The starting design is a 68-residue minibinder that lays two helices against its target, an EF-hand domain-containing protein.

Target sequence: MQDEAIKRAALIFRLFDANGNGVLDAEDFTLKADRVLGAAEGSRPEAREAFADSLRNWWEVLLKGLDENGDGVISPKEFEAFVLDPALFGRAADRFADALAALGDPDGDGLIERDRFLALMTGWGFEVPNIHSLFDAFGPDAADRITVTSWADGIRDYYTPGLAGIPGDHLVAIPA

Starting design: SEEEKEEEKEEELASLLFRYSFLAFFLGFMIQEFREEGNPEQEERARRILSMVEEIYGRRMEEVRNAN

Folding the sequences together gives this model.
């Protein structure tokens, strides 16, 4: 159960070290974000706008947590408690998962083609064979498409420490 | 039991890493958005917040790792 979750967490750490220096820093996260945004240029304008709106919404949430009474006075301990709160993560991850998965839907019909899925997932730095295995695990239809809902659920499940045997475990598989 | 405590520690560390990486990834998007927008004041603010988040989570994960 936890072994798979630890592997998923370790993969995230490895991917966010984009410079390969063994340390997570702002530049690593910025490089990753740039790659994903570049892949999203092929997405529907409405989906890109919804994604940007979800980001701006969470920016405002963090700013309010940083300056809770709006007077420019920062309480470091209160901000620390705020960002460490698992409830903040849960709500953010849920809305982010929906917005991110929608980037893969070119027609707004709730279906995502394999090529679109690969473009976005490669931007995150995942191995291409593992991305194909993940897509297959979502059970594509006869037209080789998965649902936005399946992907969004998969994103939420990936970040759930107690889960194992989920589609996201294909991303951490050791290539044959 | 000792085995149950070690399992709970590992689960908490994984939870902390997931939450840290999500917040960091989100802040990376904000940094990039402000940069493209030509808003260097907000870009710098986002970078400072990311640095604070990194320090907070780094300290918390180390505390959990070292707990008995």
């Amino acid at each position: 159960m936890q072994d798979e979750a630890i592997k998923r967490a370790a993969l995230i750490f490895r991917l966010f070290d984009a410079n390969g220096n063994g340390v997570l820093d702002a530049e690593d996260f910025t490089l990753k974000a740039d790659r994903v945004l570049g892949a999203a240029e092929g997405s529907r304008p409405e989906a890109r706008e919804a994604f940007a709106d979800s980001l701006r919404n969470w920016w405002e949430v963090l700013l309010k947590g940083l300056d809770e009474n709006g007077d420019g006075v920062i309480s470091p301990k209160e901000f620390e408690a705020f960002v460490l709160d698992p409830a903040l993560f849960g709500r953010a991850a849920d809305r982010f998962a929906d917005a991110l998965a929608a980037l893969g839907d070119p027609d707004g019909d709730g279906l995502i083609e394999r090529d679109r899925f690969l473009a976005l997932m490669t931007g995150w730095g995942f191995e291409v064979p593992n991305i194909h295995s993940l897509f297959d695990a979502f059970g594509p239809d006869a037209a080789d498409r998965i649902t936005v809902t399946s992907w969004a659920d998969g994103i939420r499940d990936y970040y759930t420490p107690g889960l194992a045997g989920i589609p996201g475990d294909h991303l951490v598989a050791i290539p044959a | 039991s000792e085995e149950e405590k070690e399992e709970e520690k590992e689960e908490e560390l994984a939870s902390l890493l997931f939450r840290y990486s999500f917040l960091a990834f989100f802040l990376g998007f904000m940094i990039q958005e402000f940069r493209e927008e030509g808003n260097p004041e907000q870009e710098e603010r986002a970078r400072r917040i990311l640095s604070m988040v990194e320090e907070i989570y780094g300290r918390r994960m180390e505390e959990v790792r070292n707990a008995n």

All structures and binding effects described here come from computation, not measurement. On the binder's first helix, F18, F22, F25, F26 and F29 meet a broad hydrophobic surface that includes target F16, L55, W58, W59, F89 and F96. The second helix covers target W59, F79, V83 and L84. Binder E33, R47 and R59 form salt bridges with target R56, E27 and E80, respectively.

In round 1, L17→K with L23→S renders the binder less potent in predicted binding. Binder L17 originally rests against target A9 and F13, while L23 grazes target L62 and V83. The variant cannot be placed reliably, so its contacts are unknown. Losing nonpolar surface is a plausible cost of either mutation.

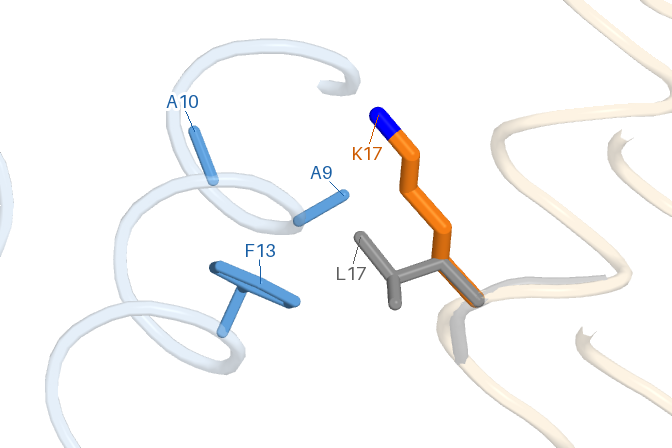
L17→K is overlaid on the earlier pose near target A9, A10 and F13, with the old side chain gray, the new one orange and target residues blue. In every panel, a dashed line is a polar contact in that particular model; a bond that most other predictions lack is treated as absent in the text.

In round 2, the S21→D and Y57→E variant shows much poorer predicted binding. Beforehand, binder S21 touches target F16, and Y57 lies against target V83 and L84, hydrogen-bonding to the V83 backbone. No dependable pose emerges, but both mutations bring carboxylates to nonpolar sites, where shedding water is probably costly.

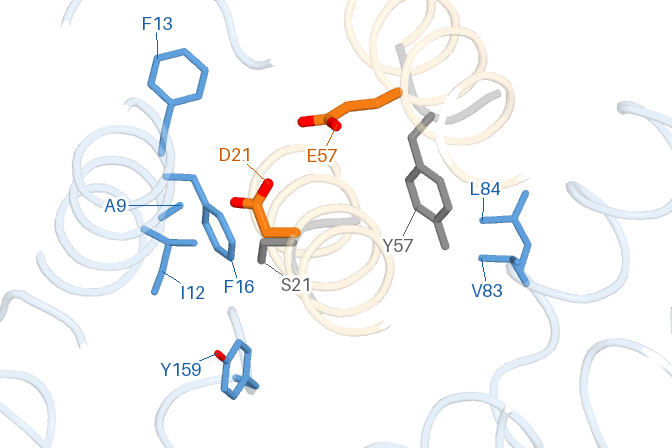
S21→D and Y57→E are shown with target F13, F16, V83 and L84.

Round 3 evaluates Q32→R, and the computed call is neutral. The glutamine hydrogen-bonds to target D34 and touches target L37. Arginine forms a salt bridge with that aspartate and also reaches target A33, apparently trading one polar interaction for another of similar worth. The starting design remains the best design so far.

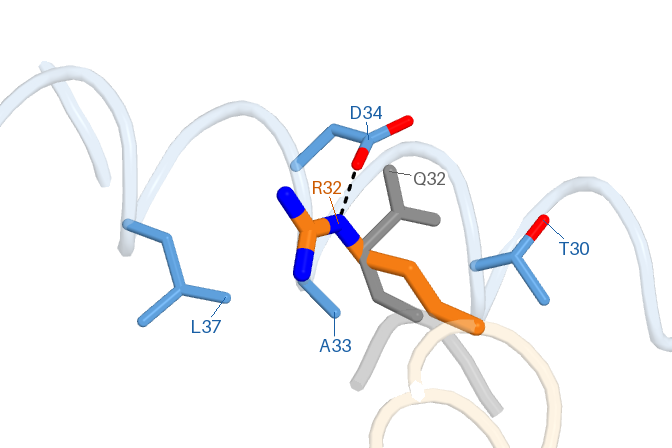
Q32→R is shown with target T30, A33, D34 and L37.

The round 4 binder carries A46→E and is predicted to underperform the best design so far. The alanine sits against target W59, whereas glutamate only skims the ring, and binder F34 loses its own contact with it. A charged side chain seems to disturb the packing around this tryptophan.

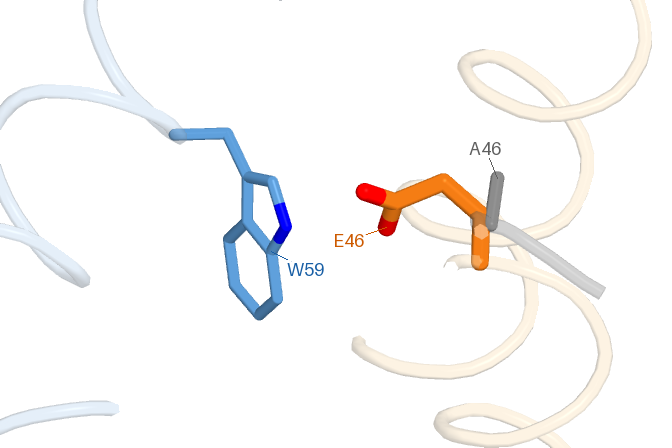
A46→E is shown beside target W59.

Round 5 models F22→H with L27→E, and the pair appears to impair binding severely. Binder F22 normally nestles among target F89, A92, A93 and F96, and L27 meets target W59 and L62. The variant's placement is uncertain. Added polarity at either hydrophobic site could be responsible.

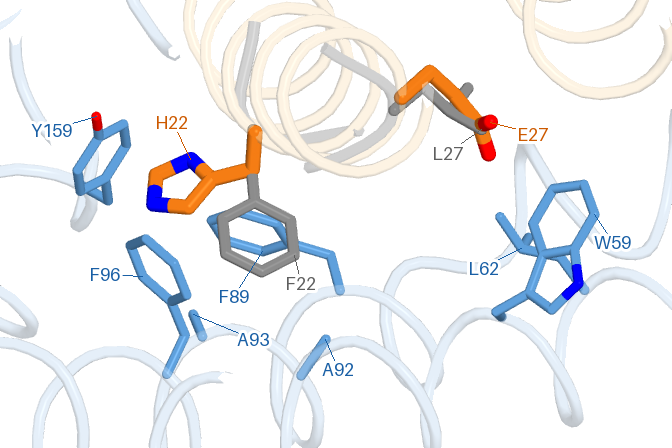
F22→H and L27→E are overlaid on the earlier pose near target W59, L62, F89 and F96.

In round 6, F22→V with A46→M leaves the binder far less potent in modeled binding. Again there is no trustworthy pose. Valine may underfill the space by target F89 and F96, and methionine may crowd target W59 where alanine fits, but the two effects cannot be separated.

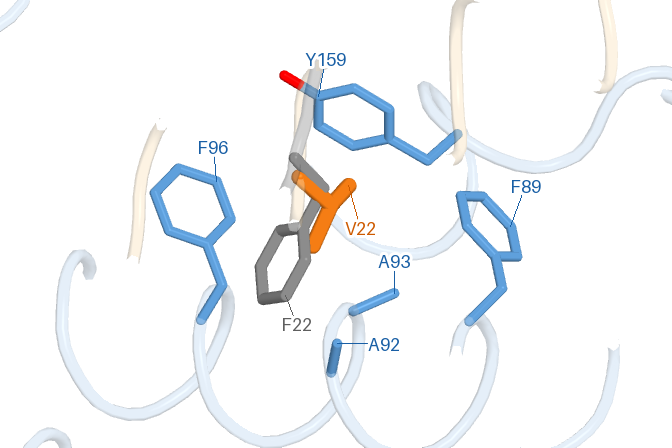
F22→V is shown with target F89, A92, A93, F96 and Y159.

In round 7, the A24→P and E33→D variant shows poorer computed binding. Proline keeps the contact with target F29, and aspartate keeps the salt bridge to target R56. Nearby, however, binder L17 parts from target F13, and binder Y20 from target L24 and F29. Proline lacks a backbone amide hydrogen and may strain the first helix, although it is not tested alone.

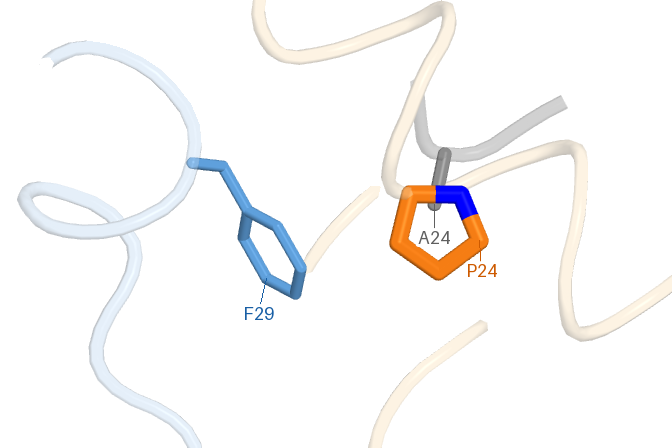
A24→P is shown beside target F29.

Round 8 evaluates L17→D with I49→L, and the prediction is unfavorable. At binder position 17, aspartate retains target A9 but loses target F13. At position 49, leucine keeps target W59 and L66 and adds target F79. Together with round 1, this suggests that position 17 prefers a hydrophobic residue, though both rounds include a second mutation.

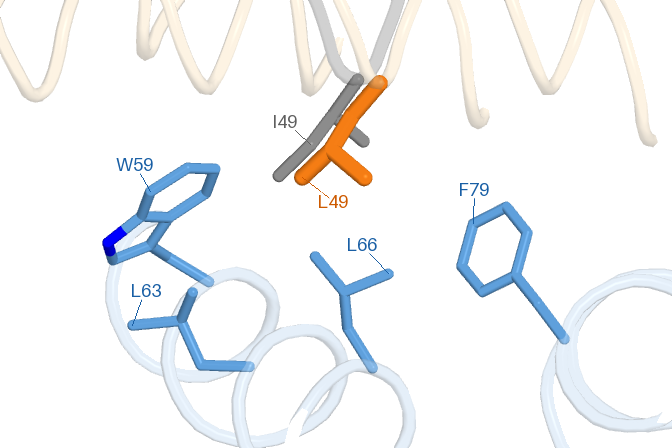
I49→L is shown with target W59, L63, L66 and F79.

Carrying L23→E, the round 9 binder is expected to bind less well than the best design so far. The leucine makes only glancing contact with target L62 and V83, while glutamate reaches target W58. The likely penalty is a charge in nonpolar surroundings, so a lightly engaged position is not necessarily free to change.

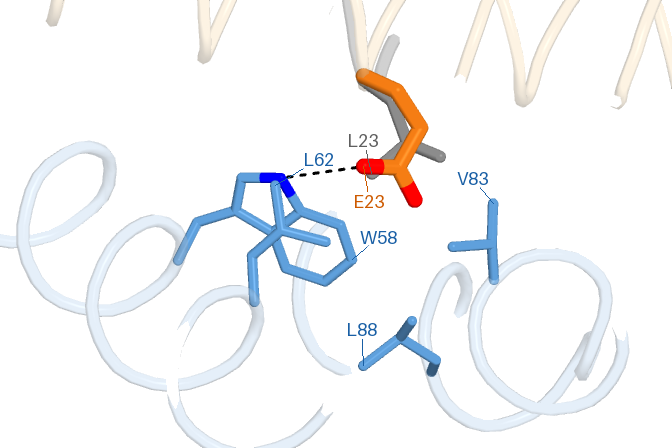
L23→E is shown with target W58, L62, V83 and L88.

Round 10 models E33→I, which appears to leave binding unaffected. The salt bridge to target R56 gives way to nonpolar contact with target A52 and L55, which may compensate for it. The mutation is not carried forward.

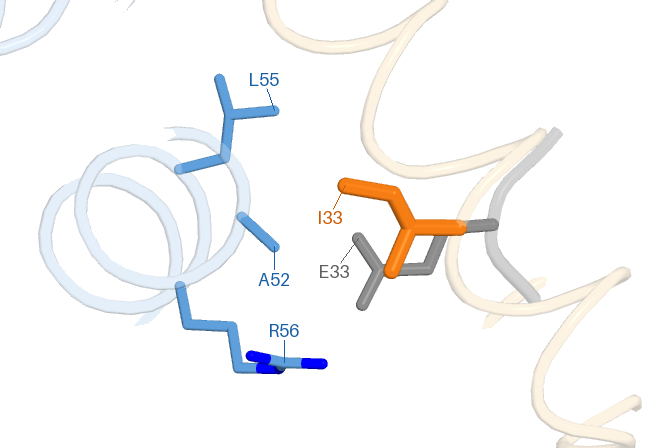
E33→I is shown with target A52, L55 and R56.

In round 11, F22→Y with M30→F is predicted to make the design bind worse. Tyrosine keeps target F89, A93 and F96 and exchanges target A92 for Y159. Phenylalanine meets target L55 and W59, as methionine does, but binder L27 loses touch with that tryptophan. Extra bulk at either site may spoil a close fit.

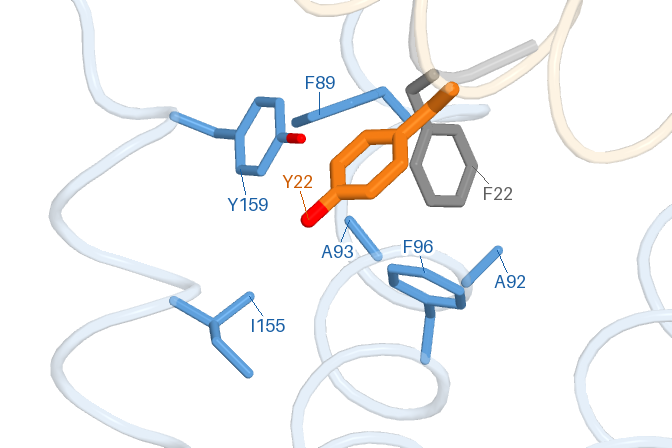
F22→Y is shown with target F89, A92, A93, F96 and Y159.

In round 12, L23→M with Q42→T lowers the binder's predicted potency. Both original side chains only brush the target, whereas methionine settles against target W58 and V83 and threonine against target W59. Binder F25 loses target K32, but the contacts do not clearly explain the decline.

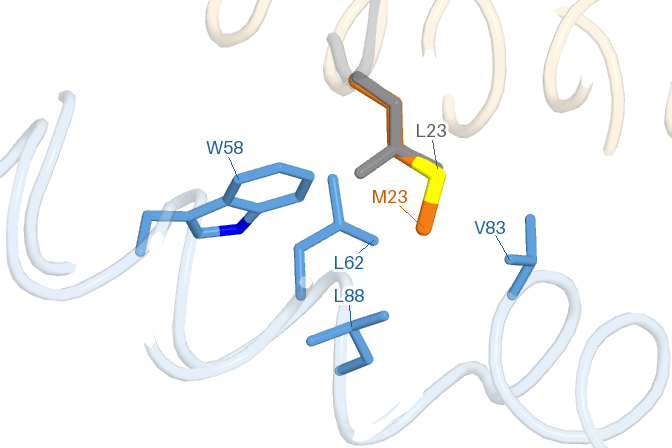
L23→M is shown with target W58, L62, V83 and L88.

In round 13, the L50→F variant shows better predicted binding. Leucine reaches only target A26, while phenylalanine spans target L24, D25, A26 and F29, where a loop runs into a helix. Binder Y20 also gains a hydrogen bond to the target L24 backbone. The broad ring probably covers surface that leucine leaves open. This variant becomes the best design so far.

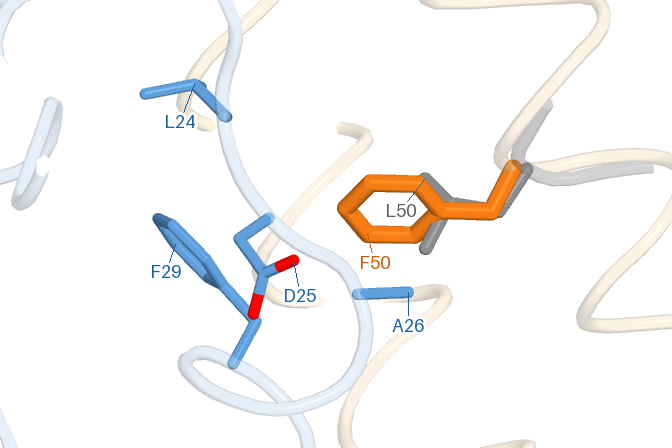
L50→F is shown with target L24, D25, A26 and F29.

Round 14 evaluates Q32→R with I56→V on that background, and the computed call is favorable. Arginine again replaces a hydrogen bond to target D34 with a salt bridge, and it adds target L37. Valine keeps isoleucine's contacts with target F79, E80, V83 and L84. Elsewhere, binder F22 gains target I155, and binder L23 gains target L88. Since Q32→R alone is neutral in round 3, the smaller valine may help the helices settle, but the background differs and neither mutation can take sole credit. Both are carried forward.

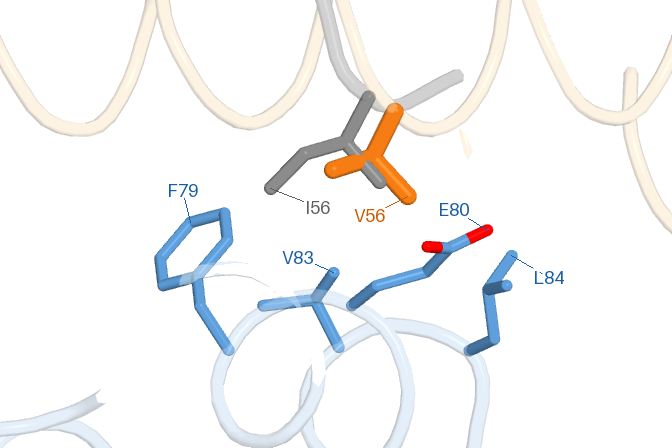
I56→V is shown with target F79, E80, V83 and L84.

The round 15 binder carries E11→F and S15→F and falls short of the best design so far in predicted binding. The glutamate lightly touches target Q2 and I6, and the serine meets target P161. Both new rings converge on that proline, while binder F22 loses target W58 and I155. Bulk at the edge may shift the helix away from its central contacts.

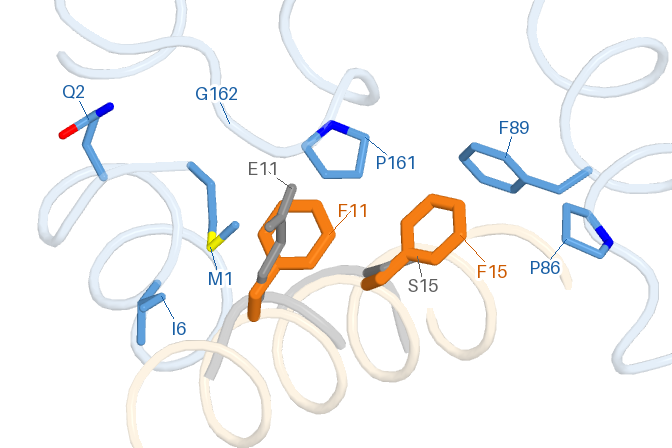
E11→F and S15→F are shown with target Q2, I6, F89 and P161.

Round 16 models A24→I with F26→W, and the pair appears to weaken binding greatly. Isoleucine keeps alanine's contact with target F29 but loses target L24. Tryptophan retains target L55, W58 and W59 and adds target L62. Meanwhile, binder Y20 loses its backbone hydrogen bond, and binder F22 again parts from target W58 and I155. One or both larger side chains may wedge the helix out of position.

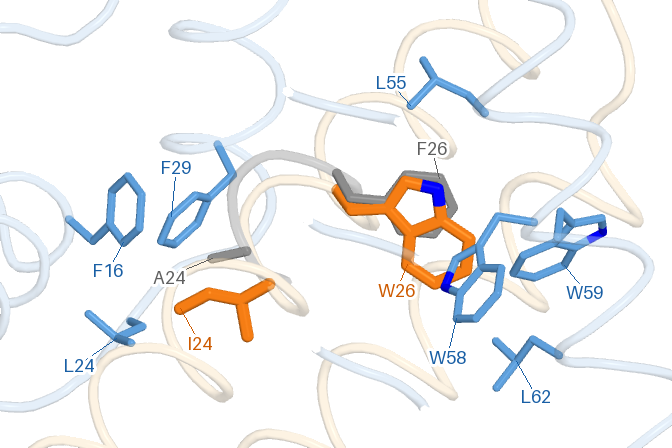
A24→I and F26→W are shown with target L24, F29, L55, W58, W59 and L62.

In round 17, S21→L is predicted to make the design bind no differently. Serine here only grazes target F13, L24 and F29, whereas leucine lies against target I12, F16 and F29. The site seems to have room, but the added contact brings no evident benefit, and serine stays.

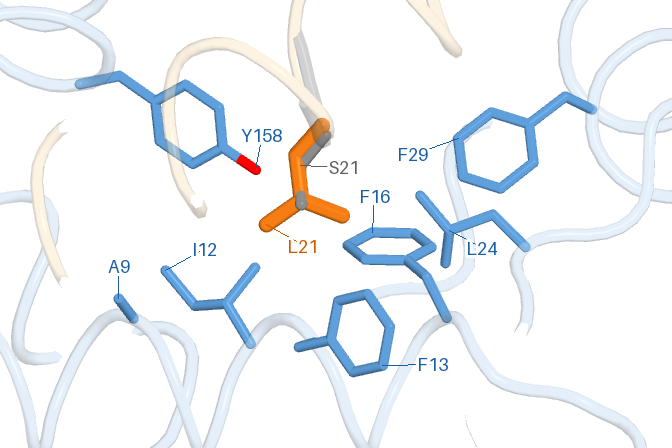
S21→L is shown with target I12, F13, F16, L24 and F29.

In round 18, Y20→R with F25→M renders the binder more potent in predicted binding. Arginine keeps the contact with target F13 and hydrogen-bonds to the backbone of target G22 instead of L24. Binder E54 takes over the bond to that leucine's backbone. Methionine retains target F29 and W124 but gives up target F16. Fuller hydrogen bonding to the loop may explain the gain, as may methionine's flexibility. Both mutations are kept.

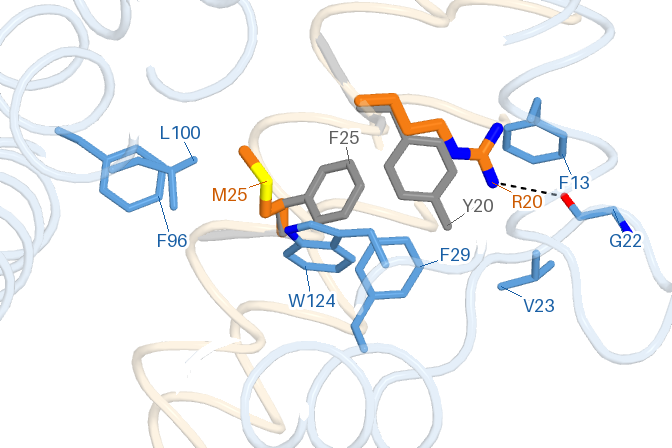
Y20→R and F25→M are shown with target F13, G22, F29 and W124.

The best design overall combines Y20→R, F25→M, Q32→R, L50→F and I56→V. It is predicted to bind far better than the starting design, and its interface is modeled with confidence.

Final design: SEEEKEEEKEEELASLLFRRSFLAMFLGFMIREFREEGNPEQEERARRIFSMVEEVYGRRMEEVRNAN

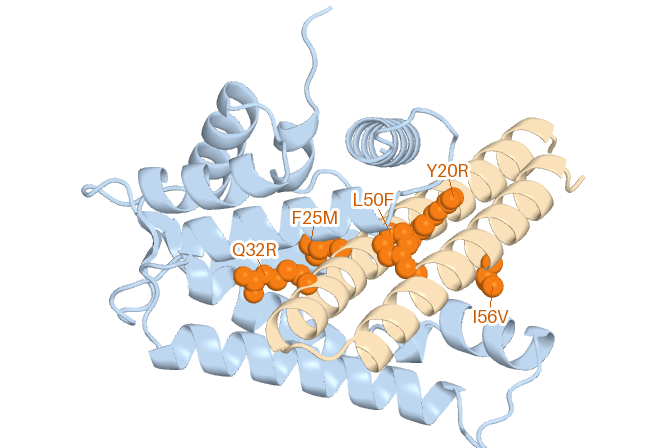
The final complex is shown with the target pale blue, the binder pale orange and the side chains that differ from the start as orange spheres.

For this target, the predictions favor a closely fitted hydrophobic face on the binder's first helix. Binder F22 sits by target F89 and F96, F26 and M30 by target L55 and W59, and L17 by target A9 and F13, with leucine also preferred at position 23. Binder F18 and F29 make broad contacts but are never varied. On the second helix, the predictions favor an aromatic ring at position 50, a small residue at 46 and, alongside R32, a compact valine at 56.

Around this core, the favored design places polar groups where they have partners: binder R20 and E54 at the backbone of the target's G22–L24 loop, Y57 at the target V83 backbone, and R32, R47 and R59 opposite target acids. Binder positions 21 and 33 accept leucine and isoleucine, respectively, without predicted gain. The clearest change to avoid is an acidic residue at binder position 23 or 46. Paired mutations also argue, less directly, against charge at 17, 21, 27 or 57, replacement of F22, proline within the first helix, and extra bulk at 11, 15, 24, 26 or 30.